Side-chain changes in a nanobody against 2-isopropylmalate synthase

The target is 2-isopropylmalate synthase, possibly a single domain of it, with this sequence: MAQTLTLTTVLEPRGPAAAVIFTDEQVAELGAGKKAFPVTVRIGDATLGARLARMGGENLIGFSKAARTTLGVAIGDTVDITIAVDDAPREVEIPPALAEALDADPVAKTAFDALAYSRRKEHARSVADAKKDETRARRVVAVLSALAEK

The binder is a nanobody, and it starts from this sequence: QVQLQESGGGLVQPGGSLRLSCAASGFTFSSYMMGWVRQAPGEGREWVSAITRIGSLTYYADSVKGRFTIARDNVKNTLYLLMDSLKSDDTAVYYCARITLRRGTYPIGYDYWGQGTQVTVSS

Modelled complex:
Amino acid sequence: MAQTLTLTTVLEPRGPAAAVIFTDEQVAELGAGKKAFPVTVRIGDATLGARLARMGGENLIGFSKAARTTLGVAIGDTVDITIAVDDAPREVEIPPALAEALDADPVAKTAFDALAYSRRKEHARSVADAKKDETRARRVVAVLSALAEK
Amino acid sequence: QVQLQESGGGLVQPGGSLRLSCAASGFTFSSYMMGWVRQAPGEGREWVSAITRIGSLTYYADSVKGRFTIARDNVKNTLYLLMDSLKSDDTAVYYCARITLRRGTYPIGYDYWGQGTQVTVSS
């Protein structure tokens, strides 16, 4: 069962953005030991993907102007918000050259699959954006080197 | 301490062949990807080739593809570059290099280099 948390809270200003603040107890309850993780946010009928993380000593979910527009909220609003931990893998289209390299190296494949979605997408994009074979080869080598990080 | 020592360079005629070797010591060779980089007089460094940790995949610059073969022997801790159909444009100092472990998608660097071995292709 996906872990969820529903609360009534204030969308607090944080610089040019806004945030919802969580206690350590709420994070422990949601995260099953993790302190940062992706979530789905729902306010009313609107939803969007976000990330709960610790910043500046606070546990928070930040809301950009675009996110606030999507959710139909403003800074300072009191909102009824539902947070669900997003533990389902997101799909990333893997370019053929990167797929070949990962298939030939099970350790690299395991490391790649364990990366956060944004990191997997960034690696895939760097290879996909290469227009010349030599550039693509160098980018595949760079990805494999990053995956061997220790 | 990490050491990389190239050998096998020399003077050859166009169309000739050479085999470069690079003896590695001071680190766990099989844990690192390796590469060859060359530098012609008055020019910057040019990437030549790279090989995965276990040798399962090899990568080449367009200028050498089909003519050069990179290989490694993880038992002998040795990297090779087999060069065939050599041209005058292949004249350069050839360096064995260890590919550094870094985060991100930046072009990766090399953290250790050999002293280089001269390859001269002249008619």

The site is mostly helical. Target V141 meets binder M33, A50, Y59 and I108, drawn from all three binding loops, CDR1 to CDR3. Around this nonpolar patch, binder R53 and R103 form salt bridges with target D105 and E149, respectively. Residues are numbered sequentially along each chain, not by an antibody scheme.

All the structures and outcomes here are computational estimates, and none has been measured. We compare each variant with the incumbent, the best design so far.

We begin in CDR2 with R53E, which is predicted to destabilize the complex. Arginine pairs with target D105, whereas glutamate would put one negative charge beside another. Repulsion is a plausible cause, though the variant has no reliable pose to inspect. The starting design remains the incumbent.

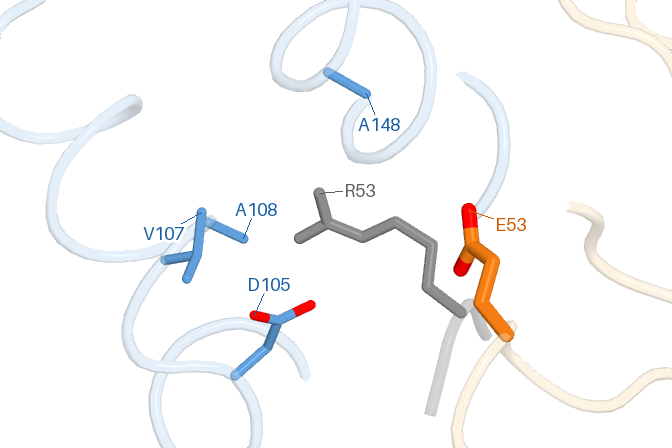
Binder change R53E, with the old side chain in gray, the new one in orange, and target D105, V107, A108 and A148 in blue. Here and below, any dashes link polar atoms that lie close in one sampled model; only those that persist from model to model count as bonds in the text.

I108N, in CDR3, is computed to be unfavorable. Isoleucine rests against target V141, one branched hydrocarbon on another. Asparagine is similar in size but polar, so it probably suits that surface poorly, although its placement is uncertain. We keep isoleucine.

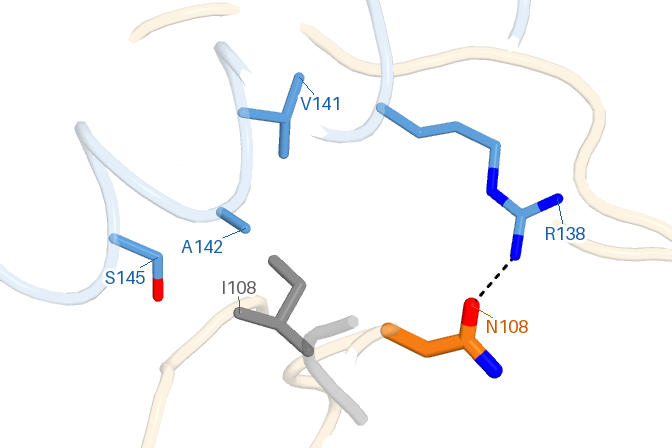
Binder change I108N with target R138, V141, A142 and S145.

With L101K, also in CDR3, predicted binding is about the same. Leucine lies against target A148, and so does lysine, perhaps because its hydrocarbon stem can do a similar job. The incumbent stands.

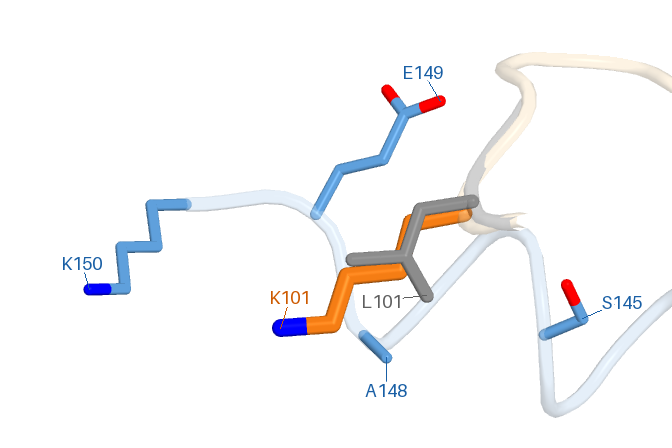
Binder change L101K with target S145, A148, E149 and K150.

Further along that loop, G104Q is computed to be roughly neutral. Glycine only grazes target A142 and A146, while glutamine settles against A146. Binder Y106 gains contact with target S126, but the salt bridge from binder R103 to target E149 disappears. The gains and the loss may cancel, and glycine stays.

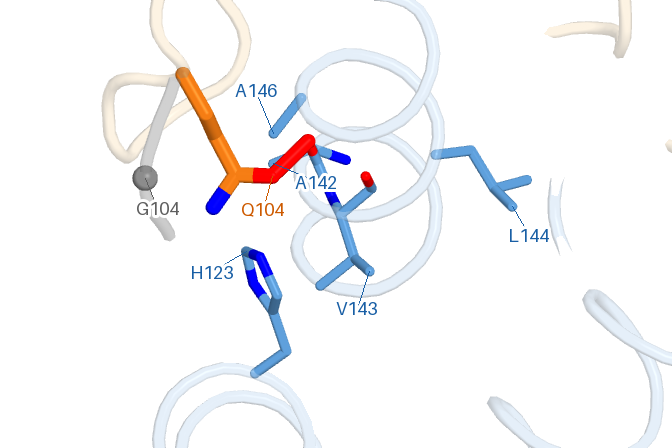
Binder change G104Q, with the old binder laid onto the new pose, beside target H123, A142 and A146.

The CDR3 variant I99Q is predicted to bind worse. Isoleucine makes only glancing contact with target V141 and S145, and the glutamine variant cannot be placed with confidence. Such light contact hardly explains the result, though a polar amide may be unwelcome near V141, or isoleucine may support the loop. The change is dropped.

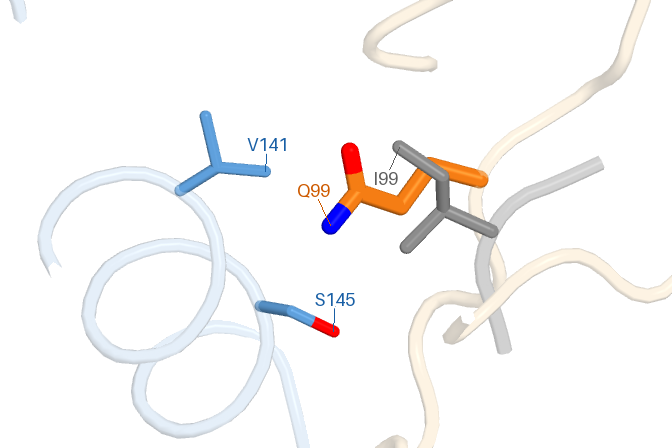
Binder change I99Q with target V141 and S145.

Back in CDR2, R53F is computed to be unfavorable. Phenylalanine offers bulk but cannot replace the salt bridge to target D105, and no dependable pose emerges. Since an uncharged residue also falls short, repulsion is unlikely to be the whole story at this position. Arginine stays.

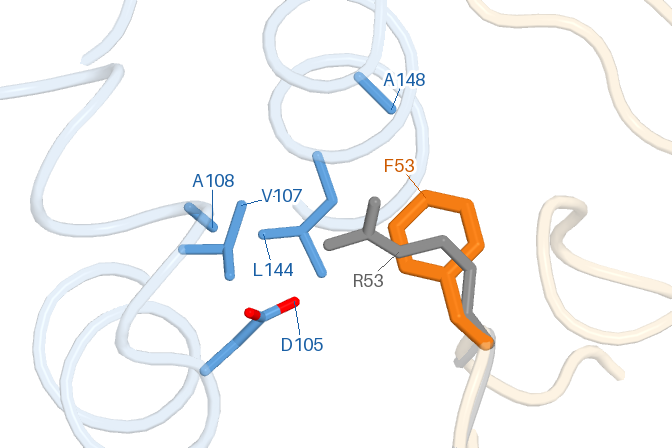
Binder change R53F, with the variant laid onto the earlier design's pose, beside target D105, A108, L144 and A148.

In CDR1, M33L is predicted to stabilize the complex. Methionine reaches target V141, L144 and S145, while leucine keeps only L144. The backbone hydrogen bond between binder T100 and target S145 also goes, as does the salt bridge between binder R103 and target E149. These losses do not explain the gain, though the less flexible leucine may cost less to hold in place. This variant becomes the incumbent.

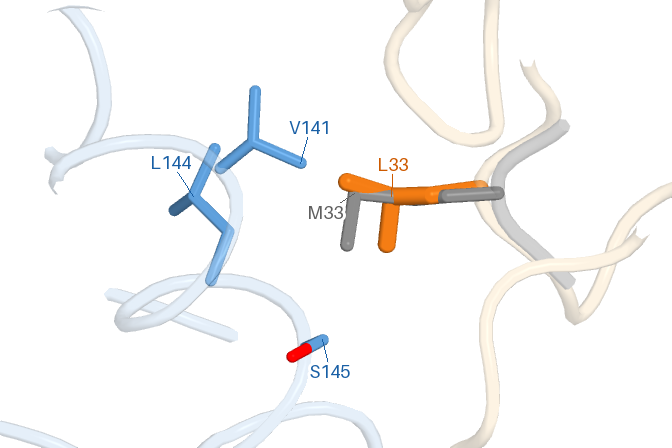
Binder change M33L with target V141, L144 and S145.

On that background, L101I leaves predicted binding essentially unchanged. The CDR3 leucine leans on target A148 and E149, whereas isoleucine merely brushes target S145. Together with the lysine result, this suggests a tolerant position. We keep leucine.

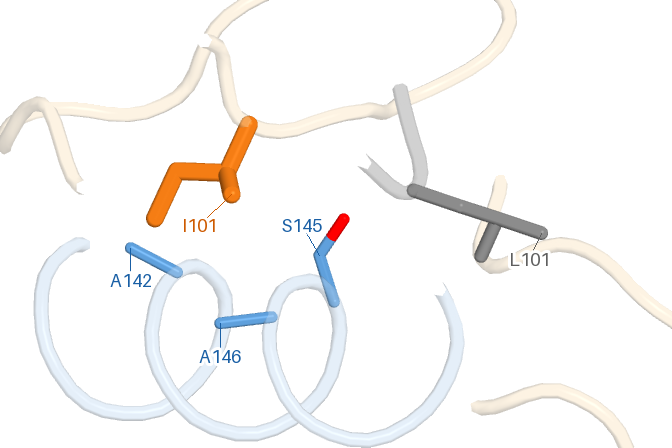
Binder change L101I, with the old binder laid onto the new pose, beside target A142, S145 and A146.

The R53G variant is predicted to bind far worse. Glycine removes the side chain that pairs with target D105, and the binder's position becomes uncertain. Glutamate and phenylalanine give up that pairing too, so the larger penalty may reflect lost bulk or a looser CDR2 backbone. The incumbent holds.

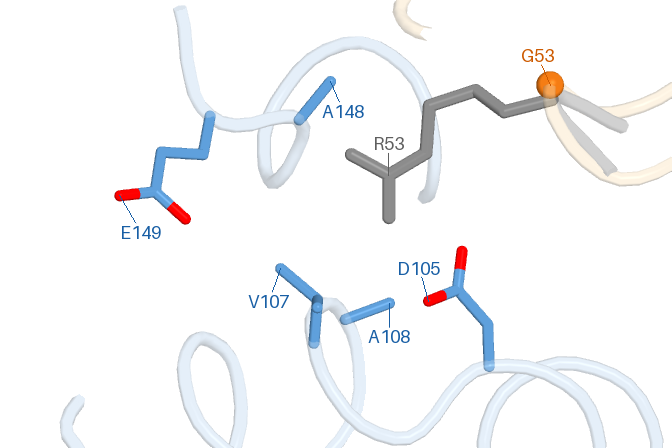
Binder change R53G, with the variant laid onto the earlier design's pose, beside target D105, A108, A148 and E149.

Returning to CDR1, L33Q is predicted to destabilize the complex. Leucine sits against target L144, and with glutamine no convincing arrangement is found. A hydrophobic neighbour offers an amide little in exchange for the water it sheds, which may explain the preference. Leucine is retained.

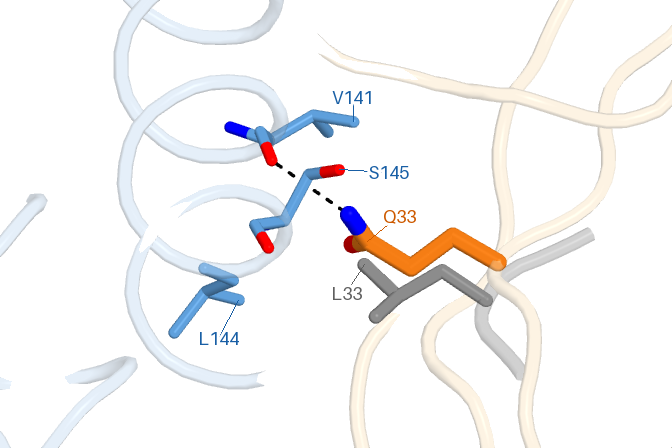
Binder change L33Q with target V141, L144 and S145.

S56Y, in CDR2, is computed to be unfavorable. Serine scarcely reaches target A104, while tyrosine presses against it, so here more contact accompanies a poorer result. The contacts give no clear reason, though the ring may be awkward to accommodate. Serine stays.

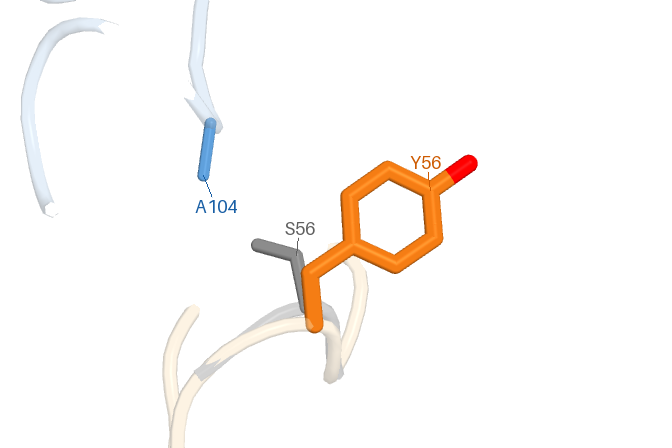
Binder change S56Y with target A104.

Nearby, I54W makes little difference to predicted binding. Isoleucine skims target A104, and tryptophan, for all its size, only skims target D105. Binder S56 gains a hydrogen bond to the backbone of target A104, without evident benefit. Position 54 seems peripheral, and the change is not kept.

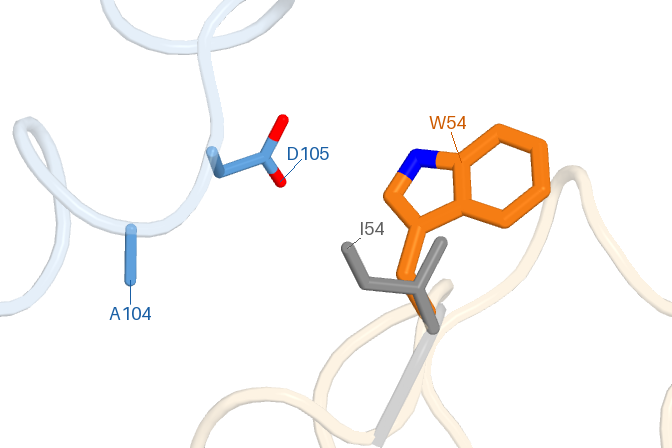
Binder change I54W with target A104 and D105.

In CDR3, R103P is computed to be favorable. In the incumbent, this arginine no longer has a steady partner, and proline makes just faint contact with target R119 and A146. Proline may stiffen the loop in a useful shape. It also removes a positive charge that lies near target R119 in the starting design. Either explanation is an inference, and R103P joins M33L in the incumbent.

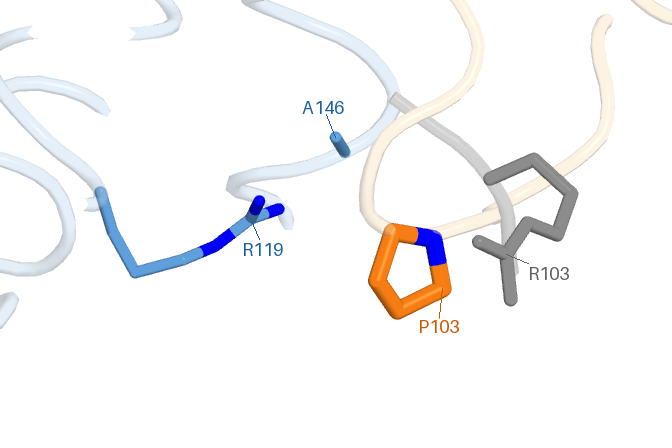
Binder change R103P, with the old binder laid onto the new pose, beside target R119 and A146.

The P107D variant, in the same loop, is predicted to bind better. Proline hardly meets target A142, whereas aspartate forms a salt bridge with target R138. Elsewhere, binder I99 closes onto target V141, binder T100 hydrogen-bonds to target E149, and binder L101 trades target A148 for A142. Binder R53 and Y106 lose their packing against target A148 and H123, respectively. The new charge pair is the likeliest cause, though the rearrangement may contribute. We carry P107D forward.

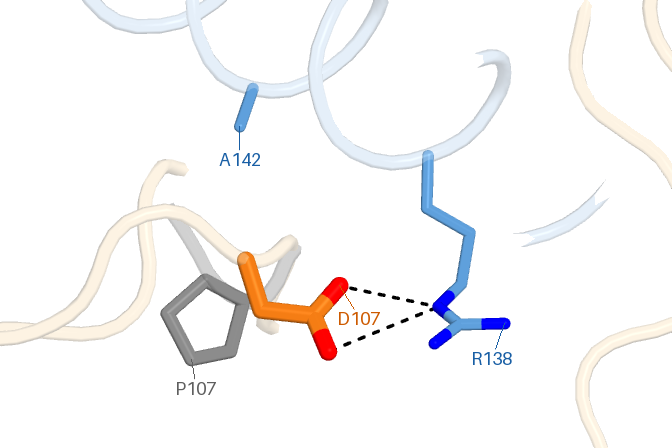
Binder change P107D with target R138 and A142.

At the same position, D107I is predicted to destabilize the complex. The salt bridge to target R138 gives way to a light touch on target A142. Binder Y106 gains a hydrogen bond to target H123 and packing against H123 and A142, while binder L33 loses target V141 and binder I108 loses target A142. Aspartate outranks both nonpolar residues seen here, which supports a role for its charge, and it stays.

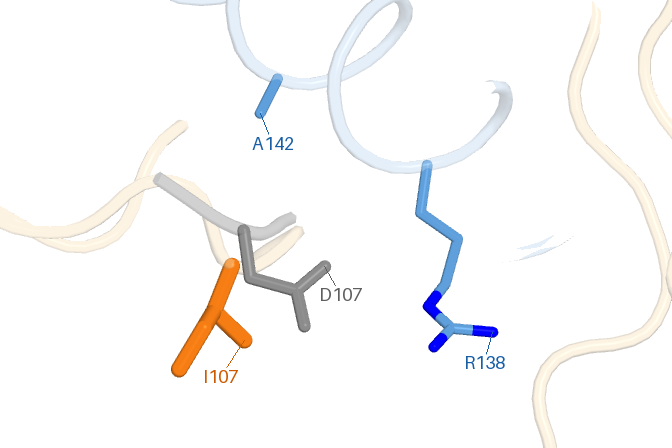
Binder change D107I with target R138 and A142.

The best design overall is therefore M33L/R103P/P107D. It is predicted to bind far better than the starting design, with a confidently modelled interface. Here is its sequence: QVQLQESGGGLVQPGGSLRLSCAASGFTFSSYLMGWVRQAPGEGREWVSAITRIGSLTYYADSVKGRFTIARDNVKNTLYLLMDSLKSDDTAVYYCARITLRPGTYDIGYDYWGQGTQVTVSS

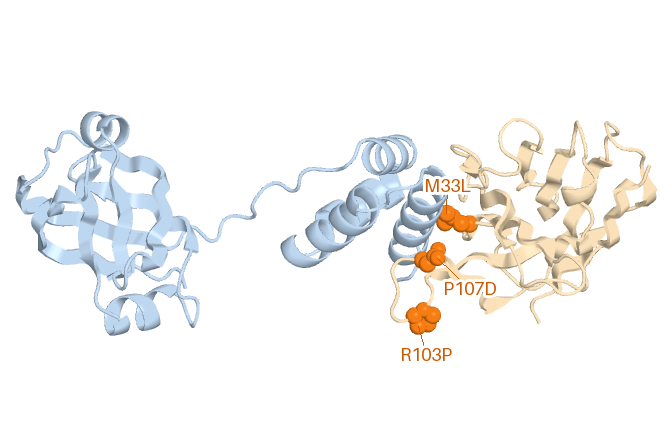
The whole final complex, with the target in pale blue, the binder in pale orange, and the M33L/R103P/P107D side chains as orange spheres.

So what does this target want from a binder? The predictions favor a hydrophobic centre, with binder L33, A50, Y59, I99 and I108 gathered around target V141, and L33 also covering target L144. Leucine is preferred to methionine at binder position 33. Binder W47 lies against target E134 and R138, and binder L57 against target E100, A101 and A104, although these two, like A50 and Y59, are untested.

Around that centre, the predictions favor complementary charges: arginine at binder position 53 for target D105, and aspartate at 107 for target R138. They also prefer proline to an unpaired arginine at binder position 103, while 54, 101 and 104 tolerate the changes tried without gaining from them. They argue against polar amides at 33, 99 and 108, against tyrosine at 56, and against giving up either salt bridge, above all by putting glycine at 53.